Q: A phenylalanine sits among leucines and isoleucines at this largely helical site on bacterial lactaldehyde reductase.

The target sequence is: MLIAANMAGIAFSNAQVGLVHALAHSVGAKFKVHHGLANSILLPACLRYNADACGEIYLNILSALGVNIERIQPDEAGDVLADKIVEFTKKLSLPQKLRDVGVPEKGLKECSEIALSDGAIIYNPKFVTDSTEILRIYQLAW

The starting minibinder is: GIDYDRRLRIIVVEIVEAFDVAAELEDDDDDDDDVDEAYDIVLKLAKKFDKNGNGDDIDEAVLRYLYRYHR

Computed backbone of the complex, before any changes:
């Protein structure tokens, strides 16, 4: 269990599974957005979406980034982490919005439906059952 | 457990990839401080969550992984 399960977990991580990748792949395929830019733009909204399932994970990540987490509750960690990511990407002068990289607002609905069908979405910590949830994420990132 | 560790690693990789694009898009301009900050973020995450971690090996392995992965 220990070694074999760890190797299997590592292999899935290296296959770029998860919510951010499903959403980034959809807008990249449809609108030719650089995959790395799409990841960067979509990450904060995806972190907020998963926040109620990942509070302890997010606290661990925040602690690794040097944030004092003694007064941060698990249900606050998603907003704190998402805000930290935005702070860092702004300092790096990266695009903040999907509209800034050529994604039209009218295209978001189709992208959300394509992303729901992406197999990577099944590995998201939180169940995604409806493309309207994905559309909300895209709209927040637009 | 293993499920926690797997989810943590997926999220950490997604964060690292969000910052790695800065290194790929850097020109030889005034943005050297921006690349250093992205590298520092990646380094902090790698030091915490690399199960094979020795400090010096982590730095080189993380850089090679990021450049190979995004090429």
């Amino acid at each position: 269990m220990l070694i074999a399960a760890n190797m299997a977990g590592i292999a899935f991580s290296n296959a770029q599974v998860g919510l951010v990748h499903a959403l980034a792949h959809s807008v990249g395929a449809k609108f030719k957005v650089h995959h790395g830019l799409a990841n960067s733009i979509l990450l904060p909204a995806c972190l907020r979406y998963n926040a109620d399932a990942c509070g302890e994970i997010y606290l661990n990540i925040l602690s690794a980034l040097g944030v004092n987490i003694e007064r941060i509750q698990p249900d606050e960690a998603g907003d704190v982490l998402a805000d930290k990511i935005v702070e860092f990407t702004k300092k790096l002068s990266l695009p903040q919005k999907l509209r800034d990289v050529g994604v039209p607002e009218k295209g978001l609905k189709e992208c959300s439906e394509i992303a729901l069908s992406d197999g990577a979405i099944i590995y998201n910590p939180k169940f995604v059952t409806d493309s309207t949830e994905i559309l909300r994420i895209y709209q927040l990132a637009w | 457990g293993i499920d926690y560790d797997r989810r943590l690693r997926i999220i950490v990789v997604e964060i690292v990839e969000a910052f790695d694009v800065a290194a790929e898009l850097e020109d030889d301009d005034d943005d050297d401080d921006d690349v250093d900050e992205a590298y520092d973020i990646v380094l902090k995450l790698a030091k915490k969550f690399d199960k094979n971690g020795n400090g010096d090996d982590i730095d080189e392995a993380v850089l090679r992984y990021l450049y190979r992965y995004h090429r």

What kind of evidence are we discussing?

A: Every structure and every effect on binding here is a computed prediction, not a measurement.

Q: Explain what the binder substitutions I15->T, V35->T and I41->P do to binding.

A: They are predicted to impair it severely, leaving no reliable pose. At the start, I15 in the first helix rests on target L43, I61 and I85. In the second helix, I41 meets target F88 and V35 grazes target L92. Threonine is more polar and proline disrupts helices, so several causes are plausible.

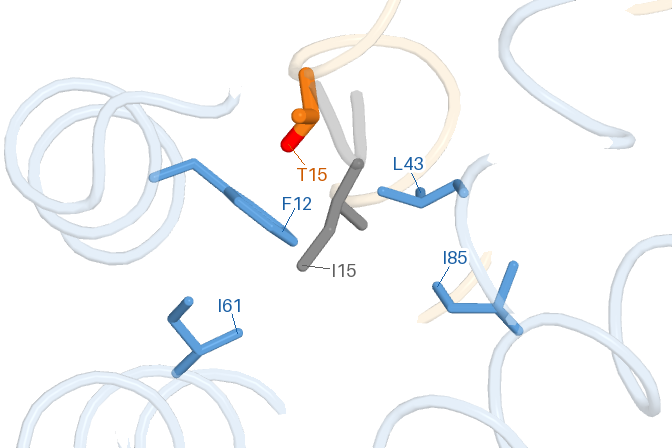
Binder I15->T near target L43, I61 and I85, with the old side chain gray, the new one orange and target residues blue. These views use one predicted model apiece and draw its polar contacts as dashes; only those that persist from model to model count as bonds in the text.

Q: How do E14->Q and L25->R affect recognition of the target?

A: Predicted recognition is essentially the same, so the start remains the running best. Both first-helix positions keep their partners, target V20 and L37 respectively. Arginine's long carbon stem can probably stand in for leucine.

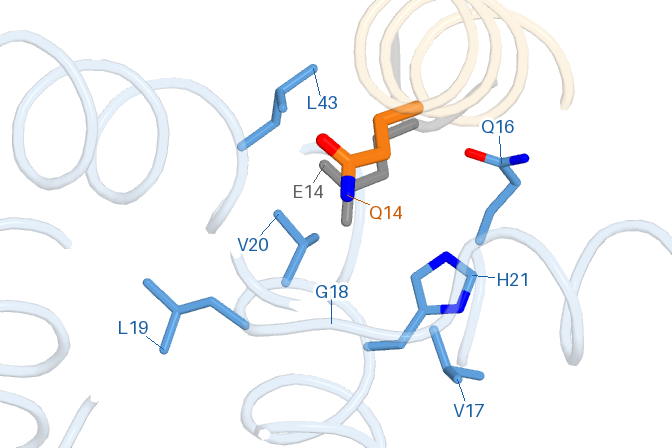
Binder E14->Q near target V17, V20, H21 and L43.

Q: Are L8->N and E24->D good or bad news?

A: Bad news: predicted binding suffers, and the pose is uncertain. Binder L8 lies against target I57 and I61, while E24 only brushes target H34. Putting a polar amide against two isoleucines is the likelier problem.

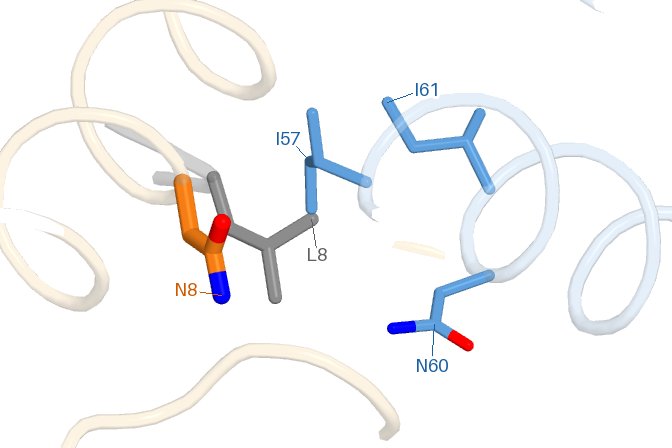
Binder L8->N near target I57, N60 and I61.

Q: If the binder carried I10->S and I11->M, would binding get stronger?

A: No, it is predicted to weaken sharply, with no dependable pose. Binder I10 covers target V17, and I11 fits against target Y58 and I61. Serine offers little surface and methionine is more flexible, so either could loosen the first helix's fit.

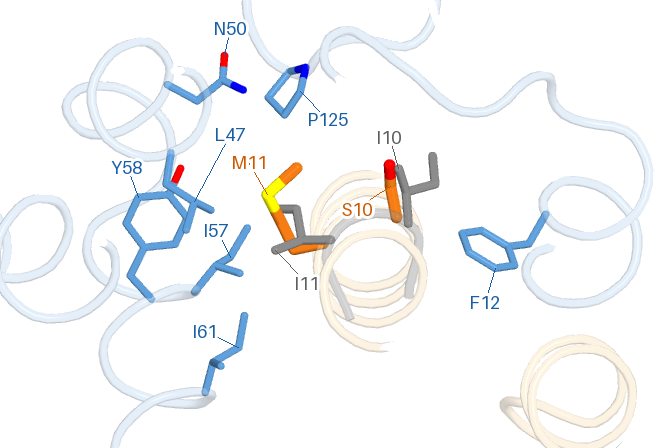
Binder I10->S and I11->M near target I57, Y58, I61 and P125.

Q: Where does the variant with D34->I, L45->Y and K51->Q land relative to the running best?

A: Far below it in the predictions, without a settled pose. Second-helix L45 contacts target L65, D34 skims target K91 and L92, and loop residue K51 has no steady partner. Tyrosine may be too bulky, though it is not tested alone.

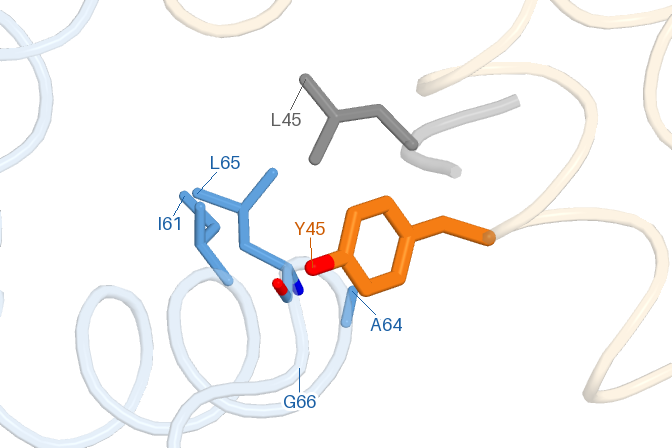
Binder L45->Y, laid onto the earlier pose, near target I61, A64 and L65.

Q: What do F19->L and Y69->F do to binding?

A: They leave predicted binding about unchanged and are not kept. Binder F19 spans target I85, F88, T89 and L92, whereas leucine reaches only F88, which suggests the full ring is dispensable. Position 69, in the third helix, makes no steady target contact either way.

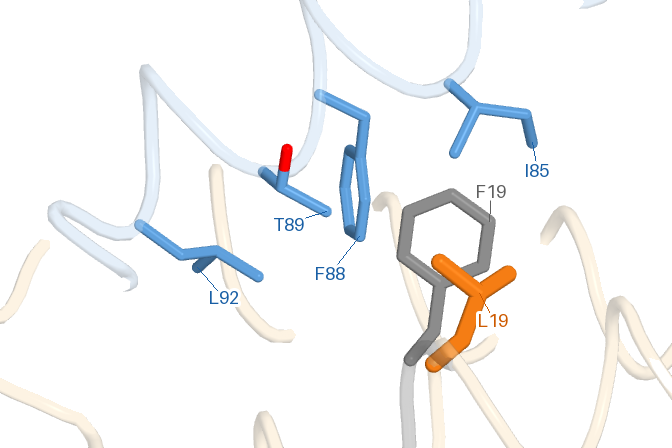
Binder F19->L near target I85, F88, T89 and L92.

Q: Help me understand the effect of I10->R and F49->I on recognition.

A: Predicted recognition improves, and this becomes the running best. Binder R10 keeps target V17, adds target Q16 and Y123, and hydrogen-bonds to the Y123 backbone. Arginine suits such a spot, with a stem for packing and a tip that donates hydrogen bonds. Binder I49 gives up phenylalanine's contacts with target N60, I61 and A64, while binder K48 gains a hydrogen bond to N60. Arginine is the likelier contributor, but the two are not separated.

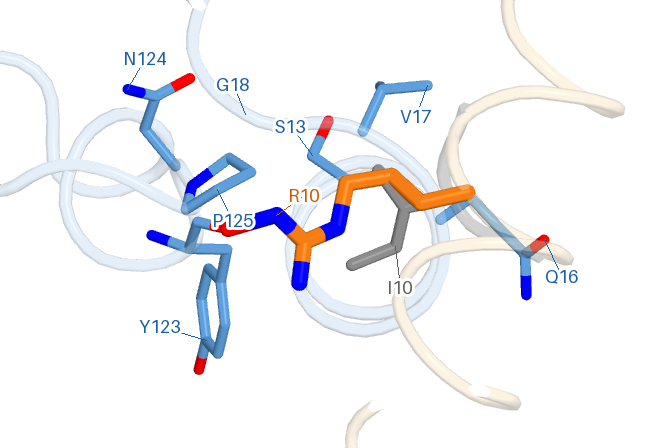
Binder I10->R near target Q16, V17 and Y123.

Q: Is the news good or bad for A18->S with D30->W?

A: Very bad: predicted binding falls steeply, and no clear pose emerges. Binder A18 sits against target S40, hydrogen-bonding through its backbone, and loop residue D30 touches target L92. A hydroxyl may be unwelcome at the first spot, or tryptophan too large at the second.

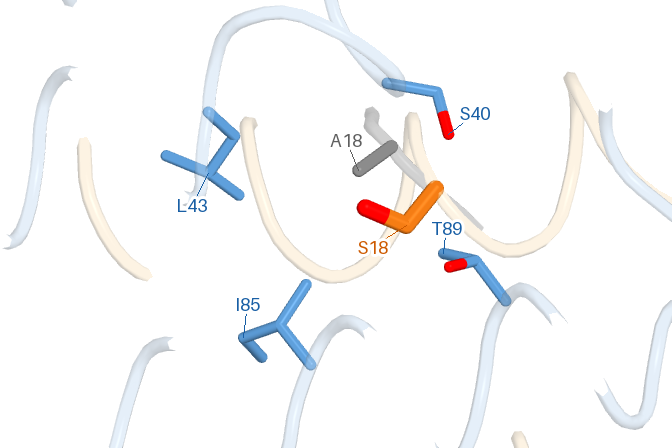
Binder A18->S, laid onto the earlier pose, near target S40 and L43.

Q: Would Y4->F, E14->Q and D59->L strengthen binding?

A: No, it is expected to weaken greatly, with the pose unresolved. Binder Y4 leans on target I57 and hydrogen-bonds to target N60, a bond phenylalanine's side chain cannot make. Loop residue D59 just reaches target Q16. E14->Q, beside target V20, is tolerated in an earlier variant, so suspicion falls on the other two.

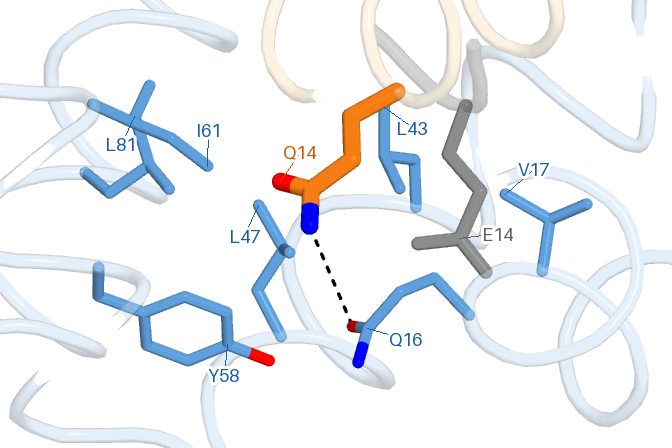
Binder E14->Q near target Q16, V17 and L43.

Q: Where does the K48->E variant land?

A: On par in the predictions, so the running best stays. This second-helix position loses its packing and hydrogen bond with target N60 but still touches target A64. Neither that bond nor the positive charge seems essential.

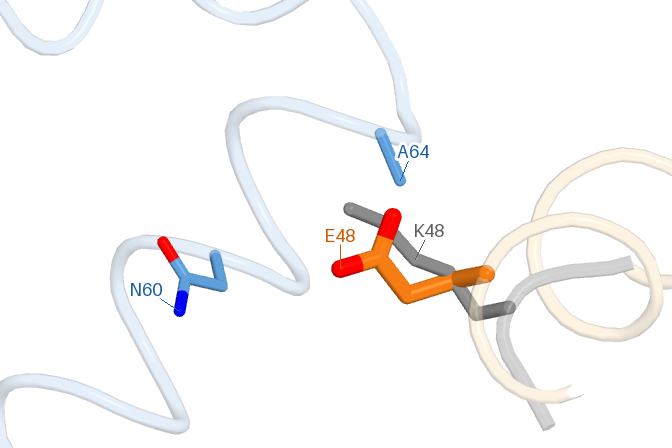
Binder K48->E near target N60 and A64.

Q: Explain what A18->V and E26->A do to binding.

A: They enhance predicted binding, and both carry forward. Binder V18 lacks alanine's backbone hydrogen bond but touches target L43 as well as S40, plausibly filling spare room with nonpolar surface. Loop residue 26 goes from no steady contact to grazing target L92. Binder D34 also gains a salt bridge to target K91, so the source of the gain is uncertain.

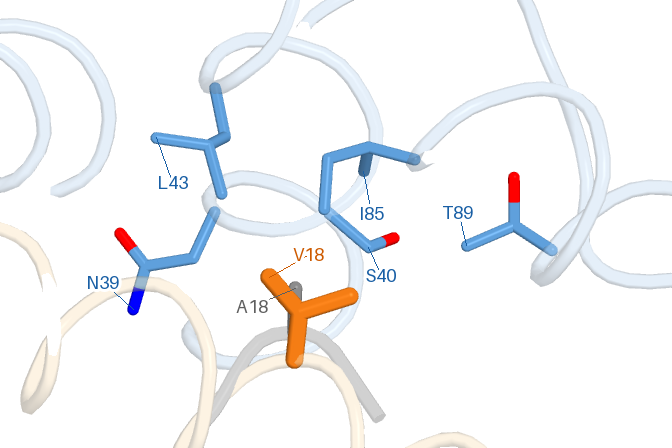
Binder A18->V near target S40, L43 and I85.

Q: How does D30->V affect recognition?

A: Recognition is predicted to improve, giving a new running best. Binder D30 has no steady contact by this stage, whereas valine nestles against target L92, a better chemical match for leucine than a carboxylate. The pose shifts: binder F19 regains L92, binder E37 and I41 meet target F88, and the D34 salt bridge goes. This lone substitution earns the credit, perhaps partly through that shift.

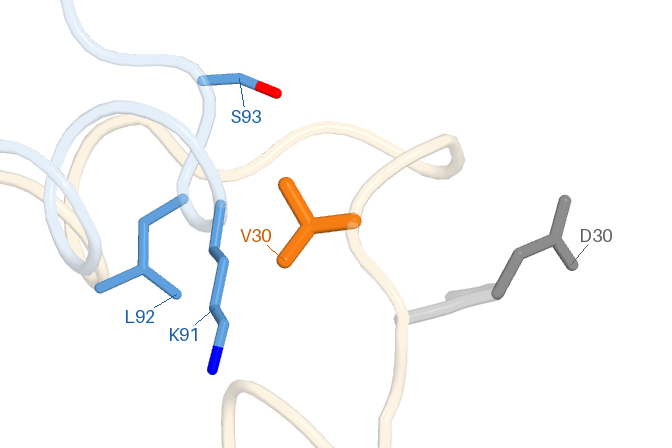
Binder D30->V near target K91, L92 and S93, with the old binder laid onto the new pose.

Q: Are R7->F, E37->A and K48->Y good news or bad?

A: Bad: modelled binding declines. Binder F7 keeps target I57 and P125 and adds N124, but loses arginine's hydrogen bond to the target A53 backbone. Binder A37 forfeits the salt bridge to target K91, and Y48 drops hydrogen bonds to target N60 and S63. Since K48->E is tolerated, the first two losses look more telling.

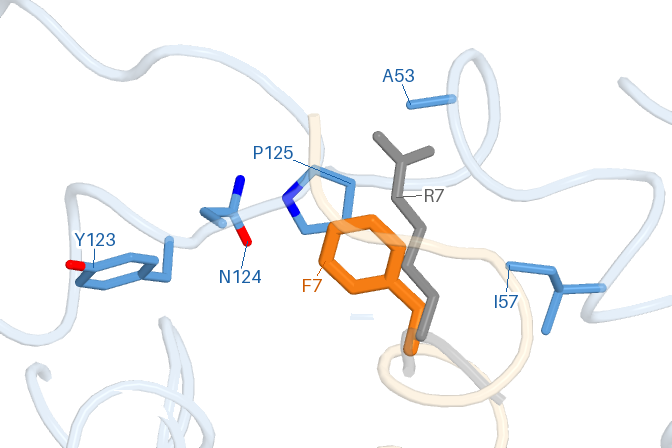
Binder R7->F near target A53, I57, N124 and P125.

Q: With A22->L, A38->N and E60->Y, would binding get stronger?

A: No, it is predicted to become much weaker. Binder L22 adds target F88 and T89 to alanine's L92 and L94, but binder F19 loses L92 and E37 loses F88. Position 38 remains marginal, and third-helix position 60 has no steady target contact. Leucine may crowd its neighbours, though the contacts do not fully explain so large a drop.

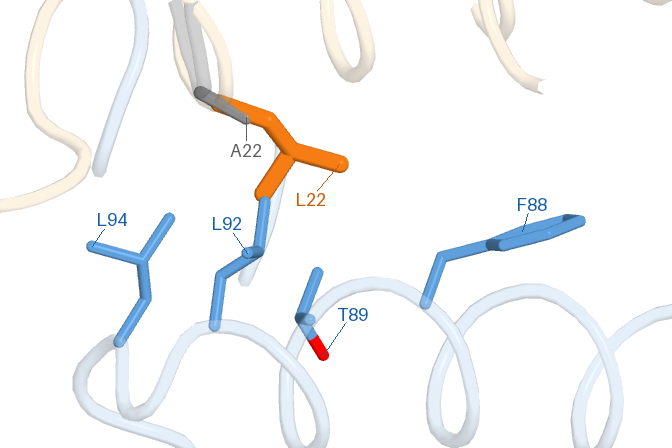
Binder A22->L near target F88, T89, L92 and L94.

Q: Where does the variant with I2->L, E14->Q and V42->T land?

A: Above the running best in the predictions, so all three are kept. Binder Q14 touches target V20 and L43 just as glutamate does, positions 2 and 42 have no steady partners, and binder R10 regains target V17. The contacts explain little. A neutral amide may suit those nonpolar neighbours, but earlier variants containing it show no gain.

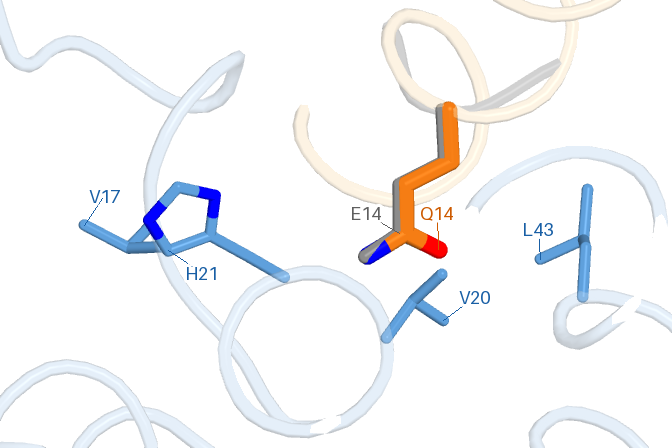
Binder E14->Q near target V17, V20, H21 and L43.

Q: What do R7->P, V30->I and L45->E do to binding?

A: They are predicted to impair it heavily, and no trustworthy pose remains. Proline removes binder R7's side-chain reach to target A53 and probably distorts the first helix. Glutamate puts charge where binder L45 meets target A64. Isoleucine beside target L92 looks mildest, but cannot be judged separately.

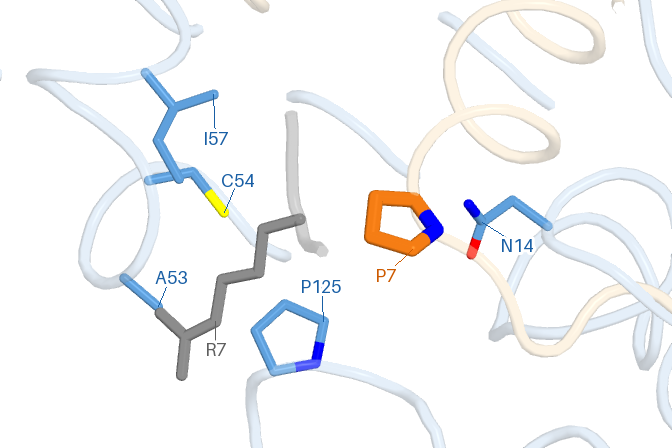
Binder R7->P, laid onto the earlier pose, near target A53, I57 and P125.

Q: Which design is best overall?

A: The one carrying I2->L, I10->R, E14->Q, A18->V, E26->A, D30->V, V42->T and F49->I. It is predicted to bind far better than the start, with a confidently modelled interface.

Its sequence is: GLDYDRRLRRIVVQIVEVFDVAAELADDDVDDDDVDEAYDITLKLAKKIDKNGNGDDIDEAVLRYLYRYHR

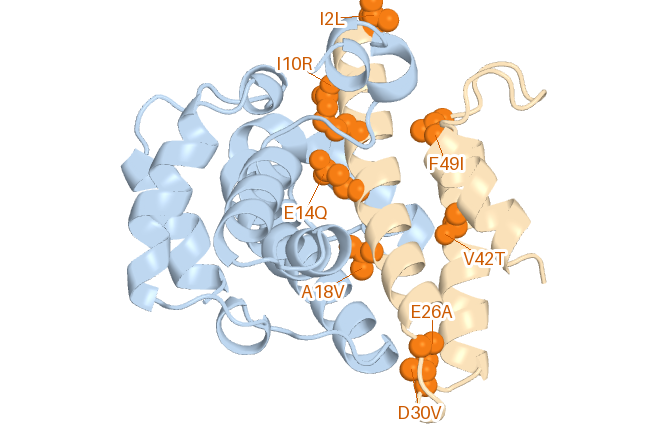
The whole final complex, with the target pale blue, the binder pale orange and side chains that differ from the start as orange spheres.

Q: What does this target want from a binder?

A: The predictions favor a nonpolar face on the first helix: binder L8, I11 and I15 against target I57, Y58, I61 and I85, with V18 at target S40 and F19 or leucine at target F88. Binder I41 and L45 extend that face from the second helix, and valine at loop position 30, against target L92, has the clearest individual support.

Around this face, they favor side chains that both pack and make polar bonds: binder Y4 to target N60, R7 and R10 to the target A53 and Y123 backbones, and E37 to target K91. Binder positions 25 and 48 appear more forgiving.

They disfavor helical prolines, polar replacements within the nonpolar face, and much bulkier residues at binder positions 22, 30 and 45, although each of these warnings rests on substitutions made in combination.